# Fitting an antibody to a bacterial cold-shock domain

The site on this bacterial CSD domain-containing protein posed a mixed chemical problem. Exposed aromatic rings lay beside acidic and basic side chains and a glycine-rich loop, so a binder had to cover nonpolar surface without stranding charges away from water.

Target sequence: MATQSGTVKWFNAERGFGFVVPDDDGADLLVERVDLLEQRDDRLLRQGRRVDFEVVVGAKGPQARRVRRPVDSLDGECFG

Starting antibody Fv: VH: QITLKESGPTLVKPTQTLTLTCTFSGFSLDEGIVGVSWIRQPPGKALEWLASIIWNDYKGYNPSLKSRLTVTKDTSKNQVVLTMTNMDPVDTATYYCARIDYEGFDYWGQGTLVTVSS VL: DIQMTQSPSSLSTSVGDRVTITCRASQDIDSYLAWYQQKPGKAPKLLIYDADKLQSGVASRFSGSGSGTDFTFTISSLQPEDVATYFCQQSYGVPVTFGQGTKLEIK

Co-folded model of the target and the binder:
């Protein structure tokens, strides 16, 4: 149950699903709205966003679960 | 309108291989993130998931049955085929194919009863 | 494998009554739980997905709640057409597993 990191490929907020590209060059991971740690944070899944998650194999293949902001995302490129 | 229908033999002898075909309409496996799953229900018992095949050709199998199951698809014919080897009387059940979507198993075929008996 | 245990196994009650069925998962499955209705000789019908979300075209008297290991399915006012067996199903992991069902009858 190790935390993994990756980049949001795309997410369709109206359909409630999308994909994440894992850093380890694995296959794209399905992400559904239920997989978000905070389900109301649709901005979390904009294309190109960095995310942390856990990988679980479901009936539709590998999925990213408990998708969330990376621990160090707050000190990145903010120069305010 | 989305429909699915199971076809294949209804009587199979022990040790034989079962082949079932799911023919569906109203959606395509090469559009969106959808799949087709096989689920069976022995008379009076709980549903048991067997296998899924999805749009990107990922295949999932119930680990307890994995050595006996193969699922394949023919997207041009809107068909998914399940093969289950070494049938036994305990495999007697109604076999369903169902569409799997991000909401779950949202459309089901009517099911086909397969009896395994000498 | 994740086991799903339903309670009660059968229930007999009156039209208009509130019906409650519970489902327990053998491990934390977050909200990856669905509820289905199955009438004799018919395929299951999806009612509730993601623990508490009503499927399109399903009557509003049906609802679901819970997360983690304990889940509840409720019919707010039983109707004659609700006589059926009800199943929970987890989609957290493989194999997908179903509860054994709760048979609902009218007195």
């Amino acid at each position: 149950m190790a935390t993994q990191s990756g980049t949001v490929k795309w997410f369709n907020a109206e359909r409630g699903f999308g994909f994440v590209v894992p850093d380890d060059d694995g296959a794209d991971l399905l992400v559904e709205r239920v997989d978000l740690l905070e389900q109301r944070d649709d901005r979390l899944l904009r294309q190109g966003r960095r995310v942390d998650f856990e990988v679980v194999v479901g009936a539709k293949g590998p999925q990213a679960r408990r998708v969330r902001r990376p621990v160090d995302s707050l000190d990145g490129e903010c120069f305010g | 309108q989305i429909t699915l229908k199971e076809s294949g033999p209804t009587l199979v002898k022990p040790t034989q291989t079962l082949t079932l075909t799911c023919t569906f309409s109203g959606f395509s496996l090469d559009e969106g993130i959808v799949g087709v799953s096989w689920i069976r229900q022995p008379p009076g018992k709980a549903l048991e998931w067997l296998a899924s095949i999805i749009w990107n050709d990922y295949k999932g199998y119930n680990p307890s049955l994995k050595s006996r199951l193969t699922v394949t698809k023919d997207t041009s014919k809107n068909q998914v085929v399940l093969t289950m080897t070494n049938m036994d009387p305990v495999d007697t059940a109604t076999y369903y194919c169902a569409r799997i979507d991000y909401e779950g198993f949202d459309y089901w075929g009517q099911g086909t009863l397969v009896t395994v008996s000498s | 494998d994740i086991q799903m245990t339903q309670s009660p196994s059968s229930l007999s009650t009156s039209v208009g009554d509130r019906v409650t069925i519970t489902c327990r998962a053998s491990q934390d499955i977050d909200s990856y739980l669905a509820w289905y209705q199955q009438k004799p000789g018919k395929a299951p019908k999806l009612l509730i997905y993601d623990a508490d979300k009503l499927q399109s075209g399903v009557a509003s008297r049906f609802s679901g709640s819970g997360s983690g290991t304990d889940f509840t399915f409720t019919i707010s006012s039983l109707q004659p057409e609700d006589v059926a067996t009800y199943f929970c199903q987890q989609s957290y992991g493989v194999p997908v597993t179903f509860g054994q069902g709760t048979k609902l009858e009218i007195k």

Residues are numbered sequentially along each chain, not by an antibody convention. All structures and outcomes here were computed, and no affinity was measured.

## CDR-H3 and its surroundings

Round 1 changed heavy-chain Ile100 to Arg and heavy-chain Tyr102 to Arg. Bearing these replacements, the binder was predicted to bind far less strongly than the start. Ile100 had rested against target Lys60 and Tyr102 against target Glu32, but the variant could not be placed reliably. Added positive charge near Lys60 may have been unfavorable. The start remained the working design.

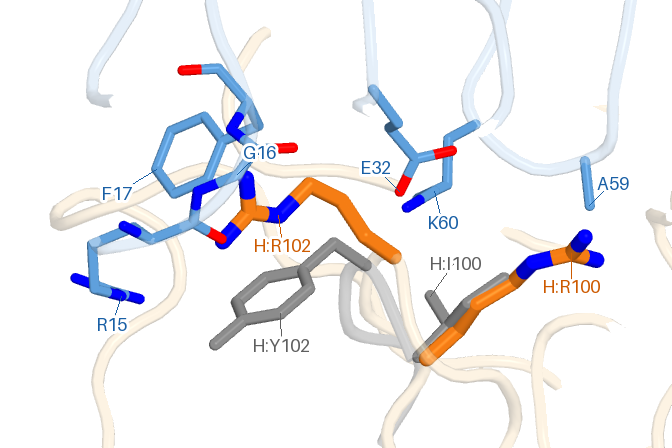
Heavy-chain Ile100 to Arg and Tyr102 to Arg are overlaid on the earlier pose near target Arg15, Phe17, Glu32 and Lys60, with old side chains gray, new ones orange and target residues blue. Each close-up shows one of several predicted models, with close polar atoms joined by dashes; only those that persist from model to model count as bonds in the text.

Round 2 combined heavy-chain Ile33 to Trp, heavy-chain Tyr102 to Lys and light-chain Tyr32 to Phe. Think of this set as a predicted downgrade, and it was dropped. Ile33 had covered target Phe17, Phe19 and Leu30, while Tyr32 had hydrogen-bonded to target Asp35. Phenylalanine lacks tyrosine's hydroxyl, but with no dependable structure and simultaneous changes, the cause stayed open.

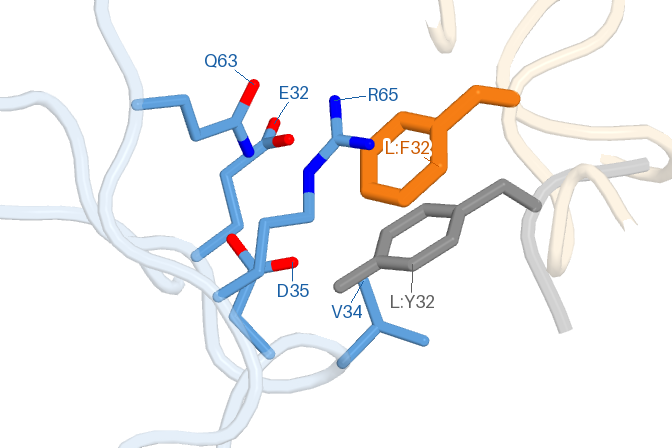
Light-chain Tyr32 to Phe is shown beside target Val34, Asp35 and Arg65.

Round 3 changed heavy-chain Tyr102 to Leu. The sequence containing it was predicted to bind more tightly and became the working design. Leucine kept the contact with target Glu32 and also reached target Phe17, suggesting that a compact nonpolar side chain fitted better against that ring.

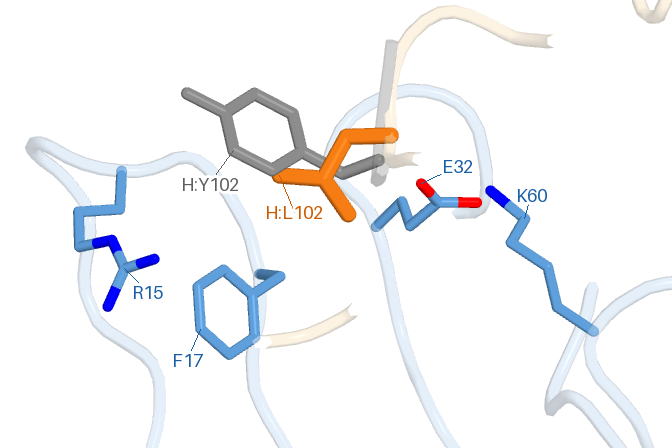
Heavy-chain Tyr102 to Leu is shown with target Phe17 and Glu32.

Round 4 changed heavy-chain Ile100 to Tyr. Relative to the working design, it was expected to bind far worse and was set aside. Isoleucine had lain against target Lys60, and the variant had no trustworthy placement. The larger ring may have crowded that target loop.

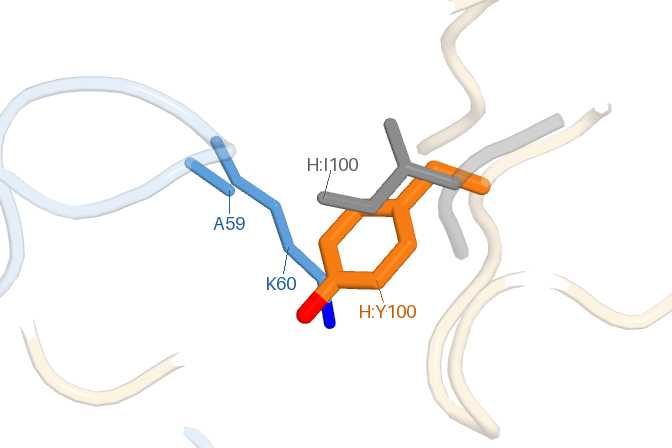
Heavy-chain Ile100 to Tyr appears beside target Ala59 and Lys60.

## CDR-H1 and CDR-H2

Round 5 paired heavy-chain Ile33 to Phe with heavy-chain Tyr58 to Val. With these, the modelled association deteriorated sharply, and neither was kept. Ile33 had met the target's aromatic patch, and Tyr58 had stretched along target Val57, Lys60, Gly61 and Pro62. The new arrangement was too uncertain to show which replacement mattered.

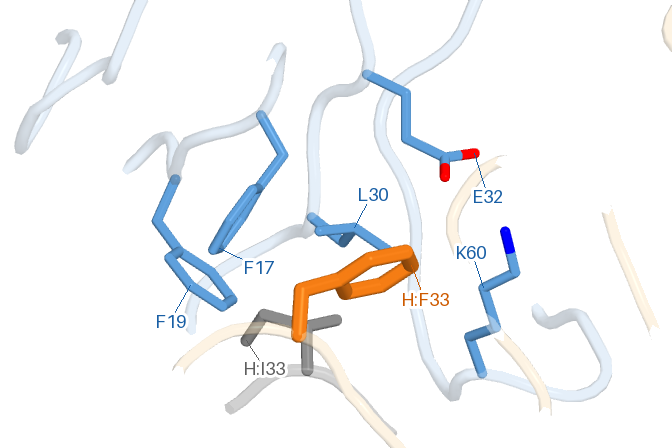
Heavy-chain Ile33 to Phe is drawn with target Phe17, Phe19 and Leu30.

Round 6 changed only heavy-chain Tyr58 to Leu. Bearing it, the binder was predicted to bind much less strongly, so tyrosine stayed. No reliable complex emerged. A flat ring can lie along the backbone exposed at a glycine such as target Gly61, and branched leucine plausibly could not cover the same surface.

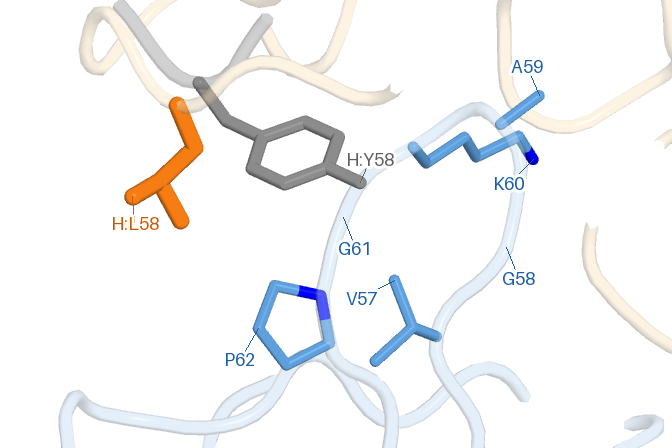
Heavy-chain Tyr58 to Leu is shown along target Val57 through Pro62.

Round 7 changed heavy-chain Tyr58 to Met and heavy-chain Asp101 to Gln. The pair amounted to a computed downgrade and was discarded. Of the tyrosine's partners, methionine retained only target Gly61, and position 101 lost its backbone hydrogen bond to target Lys60. Contacts with target Phe17, Phe19 and Val34 thinned too, suggesting that the disturbance spread.

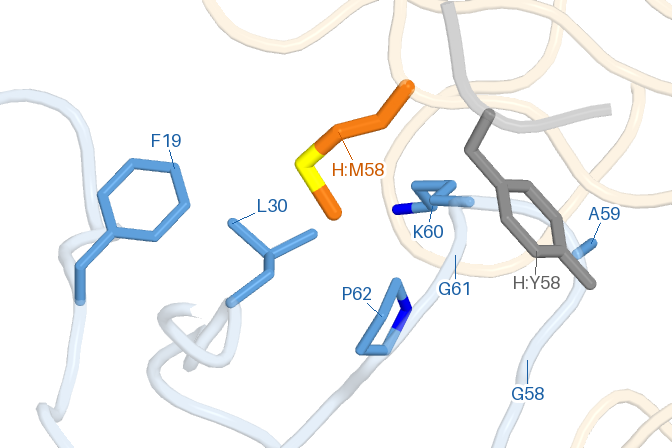
Heavy-chain Tyr58 to Met appears near target Lys60, Gly61 and Pro62.

Round 8 combined heavy-chain Ile33 to Tyr, light-chain Tyr32 to Ala and light-chain Tyr92 to Leu. This sequence was predicted to bind far more loosely and was not retained. Its geometry was unresolved. Alanine presumably gave up the ring's contacts with target Val34, Asp35 and Arg65, but the changes at Ile33, on the aromatic patch, and Tyr92, against target Val56, could also have contributed.

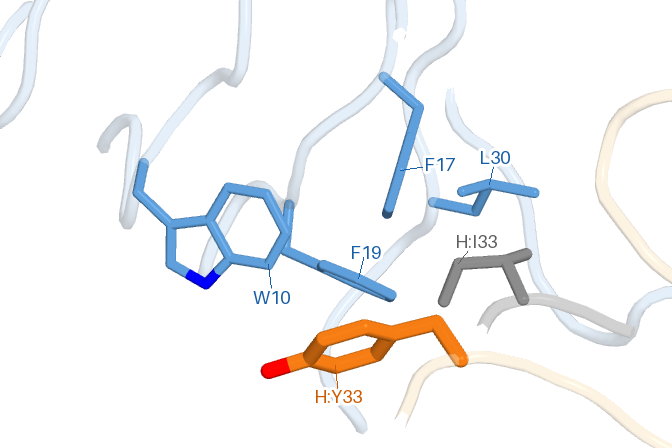
Heavy-chain Ile33 to Tyr is drawn with target Trp10, Phe17, Phe19 and Leu30.

## CDR-L3 and CDR-H3 around the target loop

Round 9 changed light-chain Gly93 to Ile. Relative to the working design, it was expected to bind better and was carried forward. Glycine had only grazed target Val56 through Gly58, whereas isoleucine settled against Val56, probably burying more nonpolar surface. Backbone hydrogen bonds formed from light-chain Ser91 to target Ala59 and from heavy-chain Leu102 to target Lys60. In exchange, heavy-chain Asp101 lost its bond to Lys60, and light-chain Asp30 its salt bridge with target Arg66.

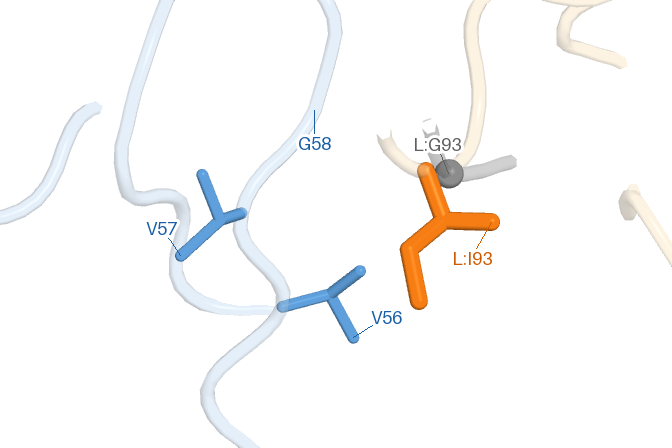
Light-chain Gly93 to Ile is shown beside target Val56, Val57 and Gly58.

Round 10 changed heavy-chain Ile100 to Leu and heavy-chain Leu102 to Gln. With both, the modelled association improved, and they entered the working design. Leu100 preserved contact with target Ala59 and Lys60. Gln102 traded contacts with target Phe17 and Lys60 for hydrogen bonds to the backbone of target Arg15 and Gly16, a natural use of its neutral amide. The light-chain Asp30 salt bridge also returned. Neither replacement could be credited alone.

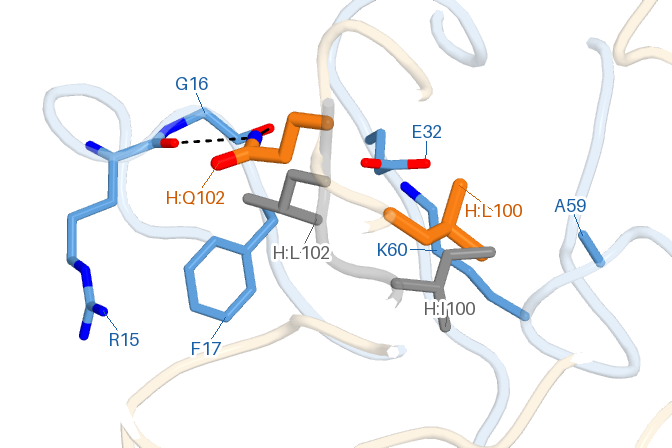
Heavy-chain Ile100 to Leu and Leu102 to Gln appear with target Arg15, Gly16, Phe17, Ala59 and Lys60.

## The rim of the aromatic patch

Round 11 changed heavy-chain Trp55 to Leu. Bearing this replacement, the binder was predicted to bind less strongly, so tryptophan stayed. In the working design the indole had leaned on target Lys60, while leucine touched target Phe19 instead. The smaller side chain apparently could not make up for the broad ring.

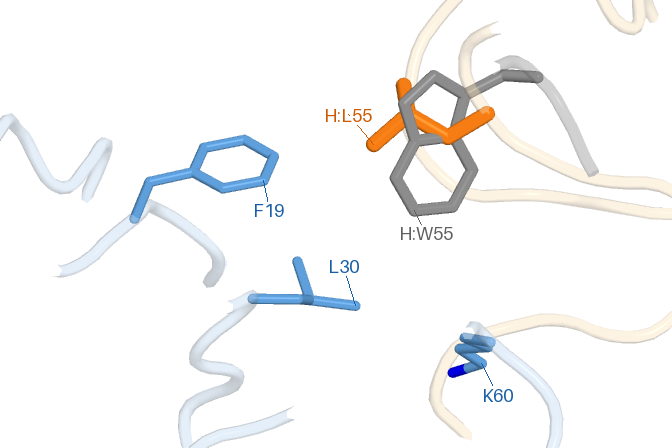
Heavy-chain Trp55 to Leu is drawn with target Phe19, Leu30 and Lys60.

Round 12 changed heavy-chain Gly32 to Ile. Think of it as roughly neutral for predicted binding, and it was not adopted. Glycine had skimmed target Arg15, and isoleucine reached target Phe17. The contacts did not explain why this extra packing brought no clear benefit.

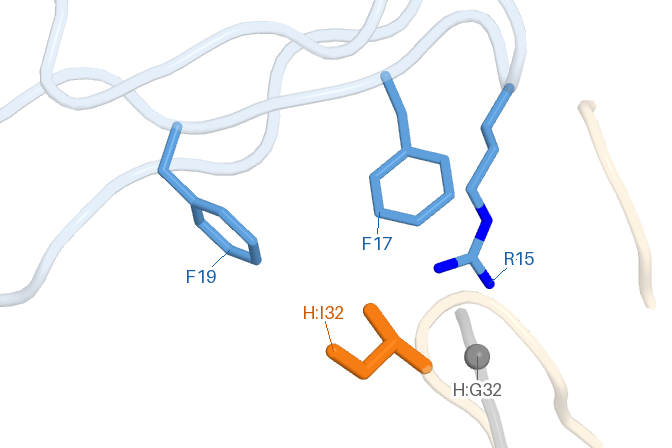
Heavy-chain Gly32 to Ile is shown near target Arg15, Phe17 and Phe19.

## CDR-H3 and the light chain near the acidic patch

Round 13 combined heavy-chain Gln102 to Leu, light-chain Asp30 to Ser and light-chain Ser91 to Gly. The sequence containing them was predicted to bind more tightly and became the working design. Leu102 gave up glutamine's hydrogen bonds, nestled against target Phe17 and Leu30, and bonded through its backbone to target Lys60. Ser30 lost the salt bridge with target Arg66, and Gly91 made a backbone hydrogen bond to target Ala59 in place of Arg65. The whole binder shifted, and light-chain Tyr32 gained a hydrogen bond to target Glu32, so the benefit could not be assigned to one replacement.

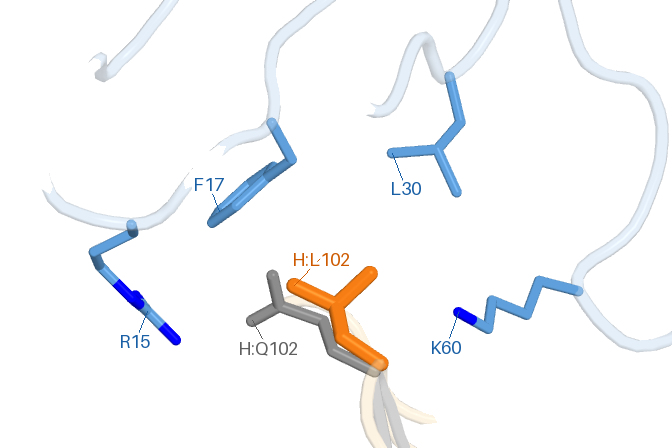
Heavy-chain Gln102 to Leu appears with target Arg15, Phe17, Leu30 and Lys60, with the old binder overlaid on the new pose.

Round 14 changed heavy-chain Leu102 to Met and light-chain Tyr32 to Lys. Relative to the working design, the pair was expected to bind about the same and was not kept. Methionine preserved leucine's contacts and added packing against target Glu32 and Lys60. Lysine exchanged tyrosine's hydrogen bonds and much of its packing for salt bridges with target Glu32 and Asp35, but sat near positively charged target Arg65. Gains and costs may have cancelled.

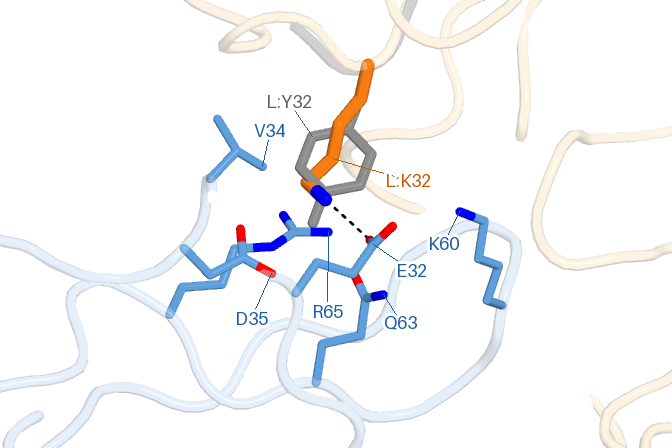
Light-chain Tyr32 to Lys is shown among target Glu32, Asp35, Gln63 and Arg65.

Round 15 changed heavy-chain Leu102 to Lys. With it, the modelled association deteriorated greatly, and leucine stayed. Lysine lost the packing against target Phe17 and Leu30 and the backbone bond to Lys60, making only glancing contact with target Arg15, Glu32 and Lys60. A positive charge probably suited this nonpolar spot with basic neighbors poorly, despite the nearby glutamate.

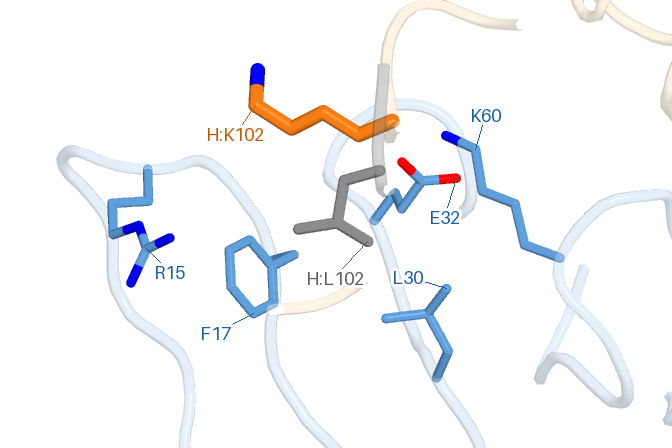
Heavy-chain Leu102 to Lys is drawn with target Arg15, Phe17, Leu30, Glu32 and Lys60.

## The interface as a whole

The best design came from round 13 and was predicted to bind far better than the start, with a confidently modelled interface. It carried heavy-chain Leu100 and Leu102 and light-chain Ser30, Gly91 and Ile93.

Final sequence: VH: QITLKESGPTLVKPTQTLTLTCTFSGFSLDEGIVGVSWIRQPPGKALEWLASIIWNDYKGYNPSLKSRLTVTKDTSKNQVVLTMTNMDPVDTATYYCARLDLEGFDYWGQGTLVTVSS VL: DIQMTQSPSSLSTSVGDRVTITCRASQDISSYLAWYQQKPGKAPKLLIYDADKLQSGVASRFSGSGSGTDFTFTISSLQPEDVATYFCQQGYIVPVTFGQGTKLEIK

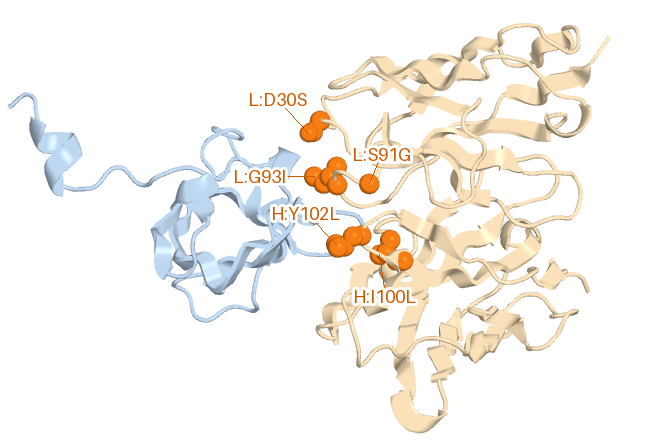
The final complex shows the target in pale blue and the binder in pale orange, with side chains that differ from the start as orange spheres.

On the target's patch of Phe17, Phe19 and Leu30, the predictions favored nonpolar cover from heavy-chain Ile33, Trp55 and Leu102. Position 102 also accommodated uncharged glutamine or methionine alongside other changes. Along target Val56 through Pro62, they favored an aromatic ring at heavy-chain 58, an aliphatic side chain at heavy-chain 100 and isoleucine at light-chain 93, with backbone hydrogen bonds from light-chain Gly91 and Val94. Target Glu32 and Asp35 were served by a polar partner at light-chain 32, where tyrosine supplied both hydrogen bonds and packing.

The predictions disfavored lysine at heavy-chain 102, tyrosine at heavy-chain 100, and leucine in place of the rings at heavy-chain 55 or 58. Arginines in CDR-H3 and aromatic residues at heavy-chain 33 also looked unpromising, though these were tested only in combination.